# Reading an antibody interface with SUMO

The site on small ubiquitin-related modifier (SUMO) considered here poses a mixed chemical problem. Its loops carry several acidic side chains, while a nearby stretch at the end of the supplied sequence is rich in leucines and aromatic rings. A binder has to cover greasy surface without stranding charged or polar groups away from water.

Target sequence: MSEEKPKEGVKTENDHINLKVAGQDGSVVQFKIKRHTPLSKLMKAYCERQGLSIRQIRFRFDGQPINETDTPAQLEMEDEDTIDVFQQQTGATLKEQHPLNYLF

Starting antibody Fv: VH: EVQLVQSGAEVKKPGESLKISCKGSGYPFTRFLIGWVRQMPGKGLEWMGIIHSGASITRYSPSFQGQVTISADKSITTAYLQWSSLKASDTAMYYCARRQSRTKRVLRYWGQGTLVTVSS VL: DIVMTQTPLSSPVTLGQPASISCRSSQSLLDSNGNSLLSWLQQRPGQPPRLLIYKASKRASGVPDRFSGSGAGTDFTLKISRVEAEDVGVYYCMQDYELPNTFGGGTKVEIK

Folding the sequences together gives this model.
Amino acid sequence: MSEEKPKEGVKTENDHINLKVAGQDGSVVQFKIKRHTPLSKLMKAYCERQGLSIRQIRFRFDGQPINETDTPAQLEMEDEDTIDVFQQQTGATLKEQHPLNYLF
Amino acid sequence: EVQLVQSGAEVKKPGESLKISCKGSGYPFTRFLIGWVRQMPGKGLEWMGIIHSGASITRYSPSFQGQVTISADKSITTAYLQWSSLKASDTAMYYCARRQSRTKRVLRYWGQGTLVTVSS
Amino acid sequence: DIVMTQTPLSSPVTLGQPASISCRSSQSLLDSNGNSLLSWLQQRPGQPPRLLIYKASKRASGVPDRFSGSGAGTDFTLKISRVEAEDVGVYYCMQDYELPNTFGGGTKVEIK
């Protein structure tokens, strides 16, 4: 989703937001995405850019997993919000690596 | 559009149990927190507690800890507030409200309220 | 618990004139990012509360620009620049800084 051509006759200037995707290594990749586009497209694009398998990593926003059909609008994301990327660990879940204090 | 629809008004007697509901729609229910707020007749707003509907983890105001139970059923996107034994002093309007996010910890969306009347 | 104190208790105002409501917290509501985590709610007669202002000064979507919030830390103000008949109701501040969240006692705005 690095660049998406405008749809004729329906685009507004608030249709897109810029999101940051932050890796555990401190790397940051920026994406521009429509507010109603599924975040799965961003997650796929991130994996392609980084040479990663989507099965080996997890994406979180606001401390919580992002589902394939979630959109920036549904999660009430704003411009310059950050999505965090974590490695999938065999035998342990990403839940065990994230303290529950992010829930509140 | 985000909506919170509460169950209808209740007229009860002291000592009876009650469970009122707050059905959320238009958003991913399990990602967000639902809070409950009491307003006694002619009085202000009181924060009762909050639940993360996906994790079923609650936090209560000290004034309400042990007095009510907050729960959620994610299969029907519904949060609940319940009493095991109502008192006349539980007569009030009860609102549910959804928190916007962890970084915007505001109660953004409000239900229409459920009036609970407890009298002999 | 953070105590929220609102003044005045009642604010009778002439239509078209300004109204000003004060809220004070018992401790700073300033977070590490420099935001003051205070909200203002409006409750019209017979209606649920409605969010007006968050982070002390940011207007929620759909809120008219005659409503403004100011202040930081412990002292906050909600202003209505020109009161209209639909603004009658009770206004609450609420701290979003920590659980349990707490409300001010409310300020009734009414037309005199």
């Amino acid at each position: 989703m690095s660049e998406e051509k405008p749809k004729e006759g329906v685009k507004t200037e608030n249709d897109h937001i810029n999101l940051k995707v932050a890796g555990q290594d401190g790397s940051v990749v920026q994406f521009k995405i429509k507010r109603h586009t599924p975040l799965s497209k961003l997650m796929k694009a991130y994996c392609e850019r980084q040479g990663l398998s989507i099965r080996q990593i997890r994406f979180r926003f606001d401390g919580q997993p992002i589902n394939e059909t979630d959109t920036p609008a549904q999660l009430e994301m704003e411009d310059e919000d950050t999505i965090d990327v974590f490695q999938q660990q065999t035998g342990a879940t990403l839940k065990e690596q994230h303290p529950l204090n992010y829930l509140f | 559009e985000v909506q919170l629809v509460q169950s209808g008004a209740e007229v009860k007697k002291p000592g009876e149990s009650l469970k009122i509901s707050c059905k959320g729609s238009g958003y991913p229910f399990t990602r967000f927190l639902i809070g409950w707020v009491r307003q006694m007749p002619g009085k202000g707003l009181e924060w009762m507690g909050i639940i993360h509907s996906g994790a079923s983890i609650t936090r209560y105001s000290p004034s309400f800890q042990g007095q009510v139970t907050i729960s959620a059923d994610k299969s029907i996107t519904t949060a609940y507030l319940q009493w095991s034994s109502l008192k006349a002093s539980d007569t009030a309007m009860y609102y549910c409200a959804r928190r916007q996010s962890r970084t915007k910890r505001v109660l953004r969306y409000w239900g229409q309220g459920t009036l609970v009347t407890v009298s002999s | 618990d953070i105590v929220m104190t609102q003044t005045p208790l009642s604010s009778p105002v002439t239509l078209g004139q300004p109204a000003s409501i004060s809220c004070r917290s018992s401790q700073s509501l300033l977070d590490s990012n420099g935001n003051s985590l205070l909200s203002w709610l409006q409750q019209r007669p017979g209606q649920p509360p409605r969010l007006l202002i968050y982070k002390a000064s940011k207007r929620a979507s759909g809120v008219p620009d005659r409503f403004s919030g100011s202040g930081a830390g412990t002292d906050f103000t909600l202003k209505i620049s020109r009161v209209e008949a639909e603004d009658v109701g009770v206004y609450y501040c609420m701290q979003d800084y920590e659980l349990p969240n707490t409300f001010g006692g409310g300020t009734k705005v009414e037309i005199k």

HC and LC mark the antibody's heavy and light chains, each numbered sequentially rather than by an antibody scheme. All structures and outcomes here are computed, by predicting each complex and scoring its interface, and none is measured. Each candidate is built on, and compared with, the best design so far, called the template.

## CDR-H3 and the acidic loops

The first candidate combines HC Arg98→Tyr with HC Tyr109→Asp, and predicted affinity falls. In the template, both positions hold target Glu76: the arginine by a salt bridge, the tyrosine by a hydrogen bond and packing. The mutant cannot be placed reliably, so its contacts are unknown. Removing a positive charge and adding a negative one near a glutamate is plausibly unfavorable, though the two effects cannot be separated.

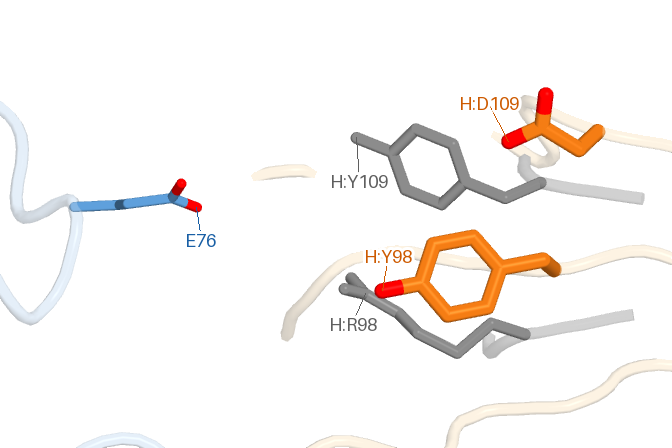
HC Arg98→Tyr and Tyr109→Asp beside target Glu76, with old side chains in gray, new ones in orange and target residues in blue. Dashes in these pictures mark polar contacts in a single prediction; the text follows the consensus of the predictions, so the two can differ.

With HC Ser101→Pro, predicted affinity rises. The serine only grazes target Asp62, whereas the proline rests against it. HC Thr103 gains a hydrogen bond to that aspartate, and target Glu76 gains packing from HC Phe32 and a salt bridge from HC Arg108. Some contacts disappear, including hydrogen bonds from HC Tyr109 and the HC Arg102 backbone. Proline restricts the backbone and may settle the loop into a better-fitting shape. This candidate becomes the template.

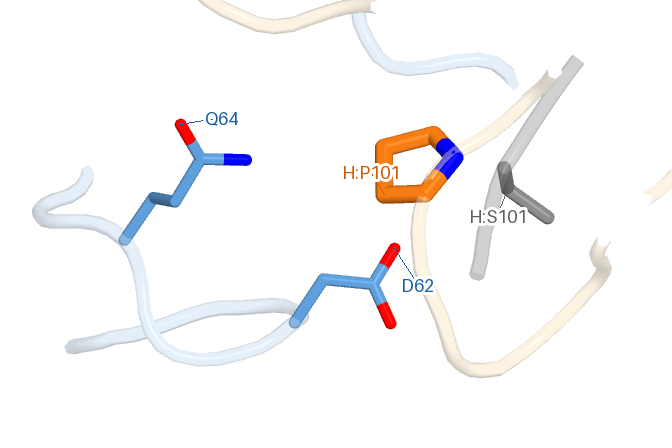
HC Ser101→Pro with target Asp62 and Gln64.

HC Arg98→Lys leaves predicted affinity about level. Lysine keeps the salt bridge to target Glu76, suggesting that positive charge matters more here than the shape of the group carrying it. The template retains arginine.

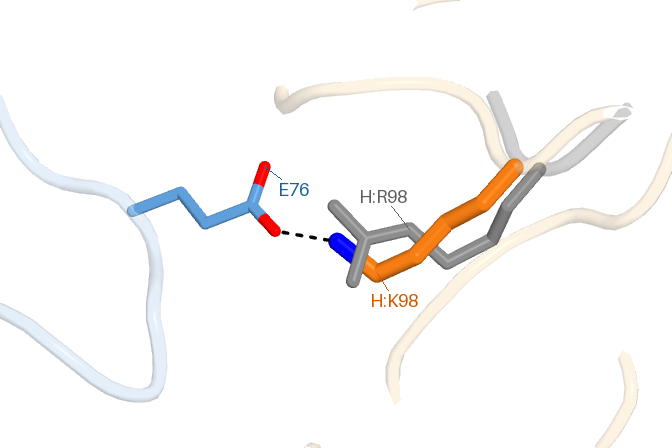
HC Arg98→Lys beside target Glu76.

## CDR-H1 and the target's backbone and helix

The HC Arg31→Asn candidate is inferior by the score. The arginine hydrogen-bonds to the backbone of target Gln64 and Pro65, lies against target Gln64 and Leu75, and pairs with target Asp70. No dependable pose emerges for the mutant, but a short, neutral amide probably cannot span those partners.

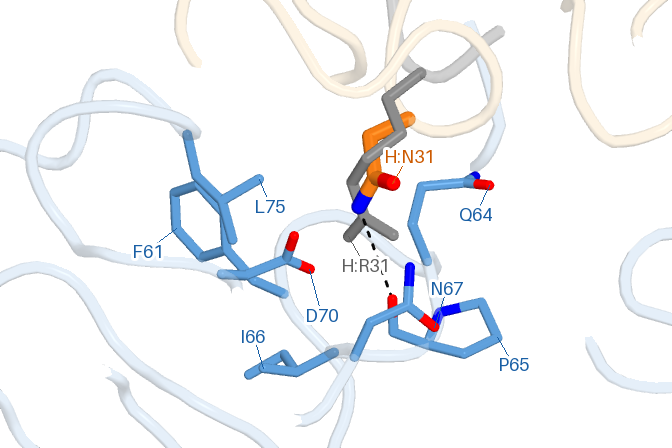
HC Arg31→Asn among target Phe61, Gln64, Pro65, Asp70 and Leu75.

Pairing HC Pro28→Ile with HC Gln100→Pro makes predicted affinity rise. Isoleucine packs against target Gln74, a helix residue that the old proline scarcely reaches. At HC position 100, a faint touch on target Glu76 gives way to no lasting contact. Better packing or a stiffer CDR-H3 could explain the gain, which comes even though HC Arg108 loses its salt bridges and HC Phe32 leaves target Leu75. Neither mutation can be credited alone, and both enter the template.

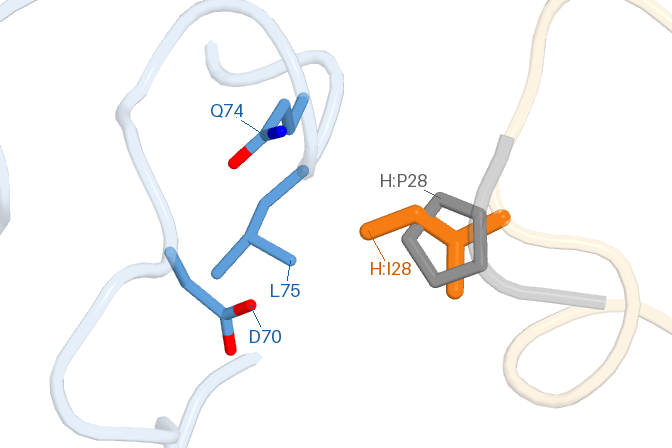
HC Pro28→Ile with target Asp70, Gln74 and Leu75.

## Around the hydrophobic end of the target

HC Leu33→Ala makes little difference to the score. Alanine still touches target Phe104, and HC His52 now meets that ring too, perhaps compensating for the lost bulk. Leucine stays in the template.

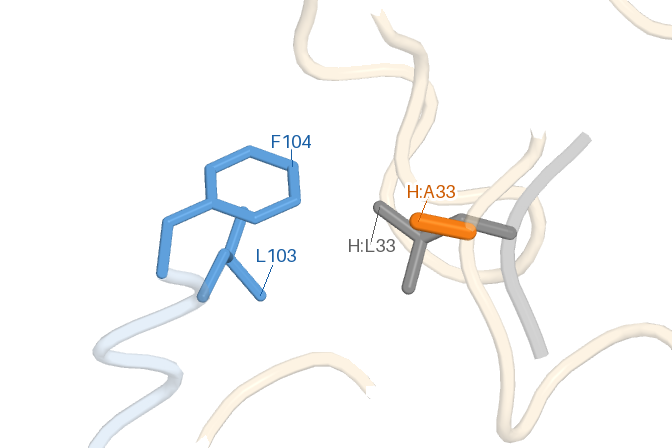
HC Leu33→Ala near target Leu103 and Phe104.

After HC Ser53→Pro, predicted affinity is essentially unchanged. Neither residue holds a contact with the target. Elsewhere, HC Pro101 reaches target Leu103, while HC Arg102 packs against target Asp62 and pairs with target Asp84. Added contacts need not mean a better interface, and the mutation is not kept.

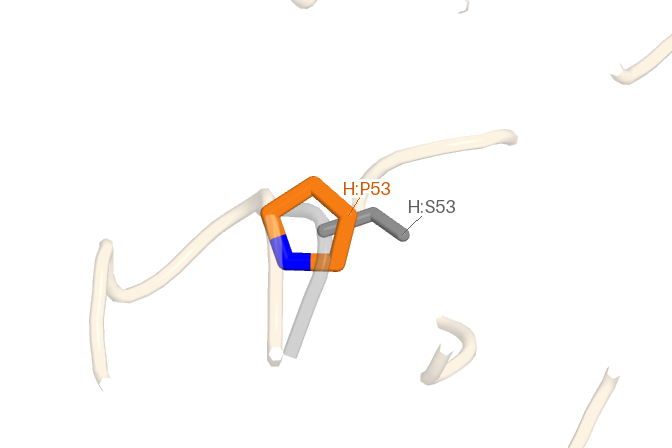
HC Ser53→Pro, with no target residue near enough to draw.

## CDR-H1 and the light-chain periphery

Predicted affinity falls when HC Ile28→Ala is combined with HC Thr30→Pro. Alanine gives up the packing on target Gln74, while HC position 30 only brushes target Gln64 as either residue. The lost packing is a reasonable suspect, but proline could also distort the loop.

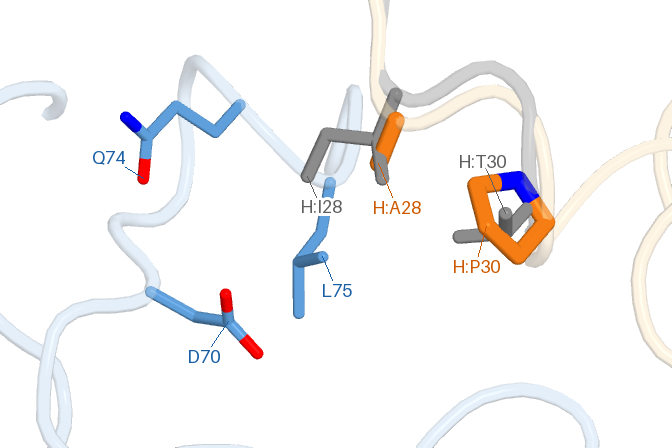
HC Ile28→Ala and Thr30→Pro with target Asp70, Gln74 and Leu75.

LC Asp96→Asn, in CDR-L3, is inferior by the score. Neither side chain engages the target consistently, so direct contacts do not explain the result. The modelled pose shifts, which suggests an indirect effect of removing the charge.

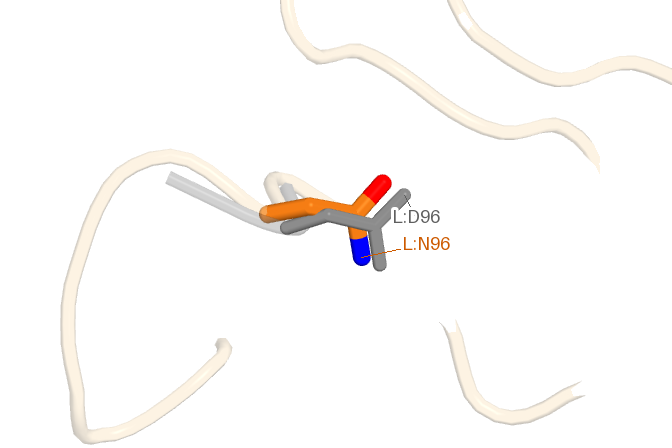
LC Asp96→Asn, with the old binder overlaid on the new pose and no target residue close enough to draw.

With HC Phe32→Ile, predicted affinity falls sharply. The template's ring lies against target Glu76, and the mutant has no trustworthy pose. Both residues are hydrophobic, so greasiness alone seems insufficient. A flat ring may fit this space, or support the loop, in a way that a branched side chain cannot.

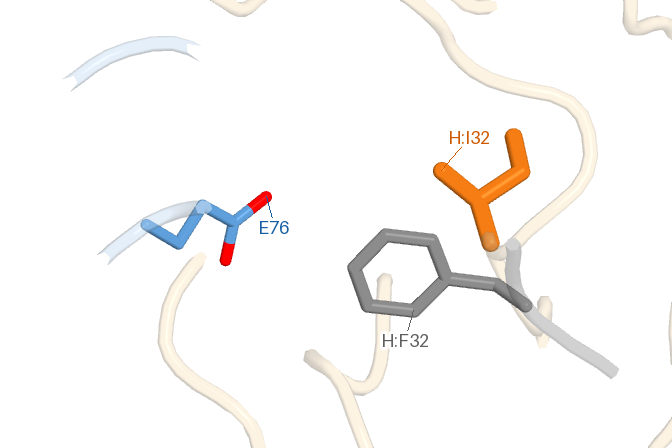
HC Phe32→Ile beside target Glu76.

HC Arg31→Met is far inferior by the score. In this template, arginine donates hydrogen bonds to the backbone of target Phe61 and Pro65, forms a salt bridge with target Asp70 and leans on target Leu75. The mutant's placement is uncertain. Methionine offers length without those polar interactions, and the earlier asparagine offers polarity without length or charge, so the position appears to need these properties together.

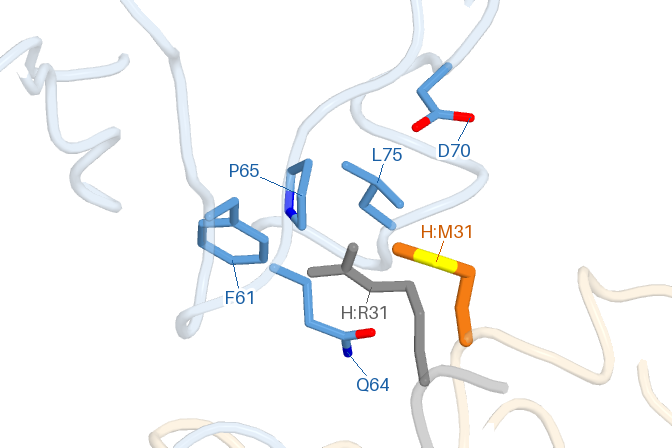
HC Arg31→Met among target Phe61, Gln64, Pro65, Asp70 and Leu75.

## The heavy-chain loops across both patches

For HC Arg99→Gln, predicted affinity falls. Arginine hydrogen-bonds to the backbone of target Phe104, the chain's terminal residue, while glutamine finds no stable partner on the target. HC Thr103 also loses its hydrogen bond to target Asp62, although HC Arg102 gains packing there. Glutamine can donate hydrogen bonds, so the missing ingredient is probably reach or charge.

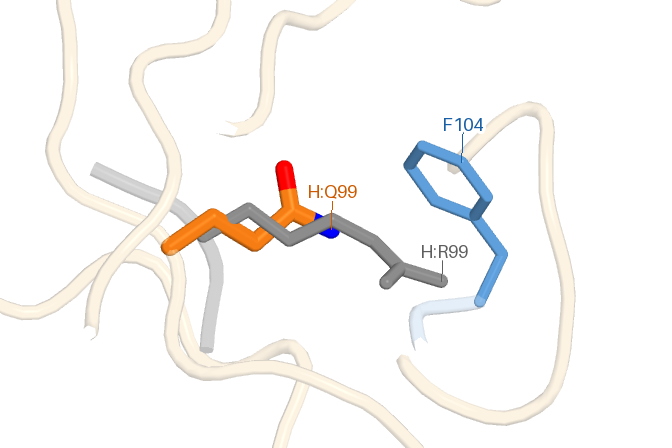
HC Arg99→Gln beside target Phe104.

Together, HC Phe32→Asn and HC Lys104→Arg give a candidate that is far inferior by the score. Asparagine loses the ring's contact with target Glu76. The new arginine keeps the salt bridge to target Asp81, but trades the one to target Glu78 for packing on target Phe61 and a hydrogen bond to the target Glu76 backbone. The earlier isoleucine result makes loss of the ring a likely contributor, while the arginine's own effect remains unknown.

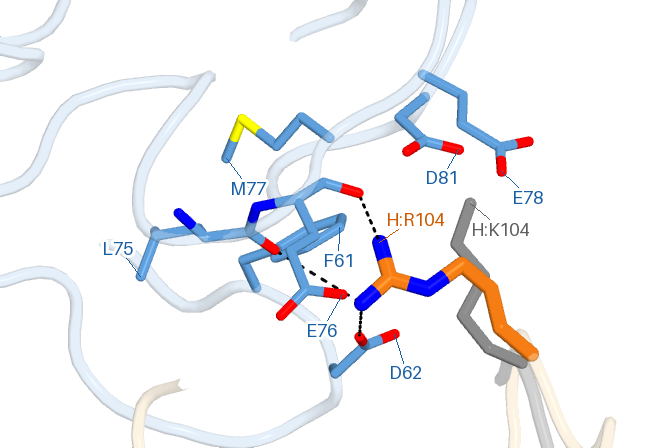
HC Lys104→Arg with target residues including Phe61, Glu76, Glu78 and Asp81.

With HC Ala55→Ser, in CDR-H2, predicted affinity rises sharply. Local contacts do not account for this: alanine skims target Leu103, and serine makes no persistent target contact. The gains lie elsewhere. HC His52 packs against target Phe104, HC Arg99 adds a hydrogen bond to the target Leu103 backbone, and HC Pro101 rests on that same leucine. Serine may help the loops settle around the end of the target, and it joins the template.

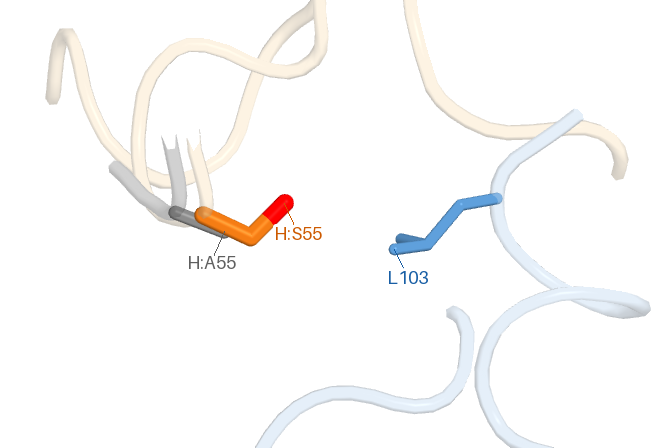
HC Ala55→Ser near target Leu103.

Combining HC Ile28→Asn with HC Arg99→Gln makes predicted affinity fall steeply. Neither new residue keeps hold of the target, so the packing on target Gln74 and the hydrogen bonds to the backbone of target Leu103 and Phe104 vanish. HC His52 also loses its packing on target Phe104, and HC Arg102 its hydrogen bond there. The glutamine mutation is unfavorable alone on the previous template, but its share of this larger loss is unclear.

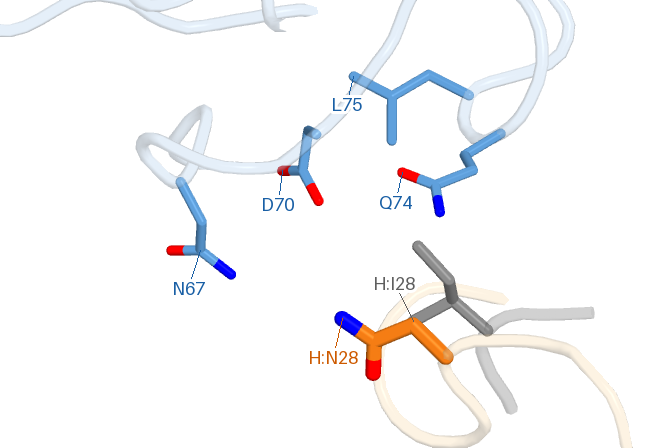
HC Ile28→Asn with target Asn67, Asp70, Gln74 and Leu75.

## The whole interface

The best design carries HC Pro28→Ile, Ala55→Ser, Gln100→Pro and Ser101→Pro, with the light chain unchanged. It is far superior to the start by the score, and its interface is predicted with moderate confidence.

Final sequence: VH: EVQLVQSGAEVKKPGESLKISCKGSGYIFTRFLIGWVRQMPGKGLEWMGIIHSGSSITRYSPSFQGQVTISADKSITTAYLQWSSLKASDTAMYYCARRPPRTKRVLRYWGQGTLVTVSS VL: DIVMTQTPLSSPVTLGQPASISCRSSQSLLDSNGNSLLSWLQQRPGQPPRLLIYKASKRASGVPDRFSGSGAGTDFTLKISRVEAEDVGVYYCMQDYELPNTFGGGTKVEIK

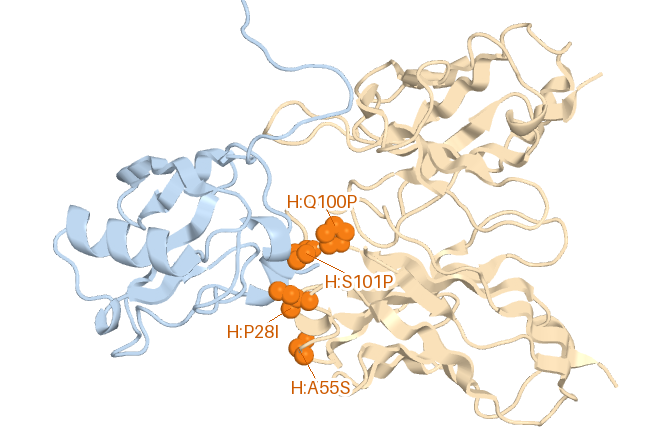
The final complex, with the target in pale blue, the binder in pale orange and side chains that differ from the start as orange spheres.

The predictions favor long, positively charged side chains facing this target's acids and exposed backbone. Arginine is preferred at HC positions 31 and 99, where it reaches the target's main chain. Either arginine or lysine serves at HC position 98 opposite target Glu76, and HC Lys104 pairs with target Asp81.

They also favor close packing, with the ring of HC Phe32 against target Glu76 and, less certainly, HC Ile28 against target Gln74. Target Phe104 is surrounded by HC Leu33, Ile50, His52, Ile57, Arg59 and Arg102, together with LC Leu99, though HC position 33 tolerates alanine. HC Pro101 and Ser55 are each favored, possibly through loop shape, while HC Pro100 is supported only alongside HC Ile28.

The predictions argue against neutral replacements for HC Arg31 or Arg99, loss of the HC Phe32 ring, and exchanging positive for negative charge near target Glu76. They also favor keeping LC Asp96, a reminder that a residue with no lasting target contact is not necessarily free to change.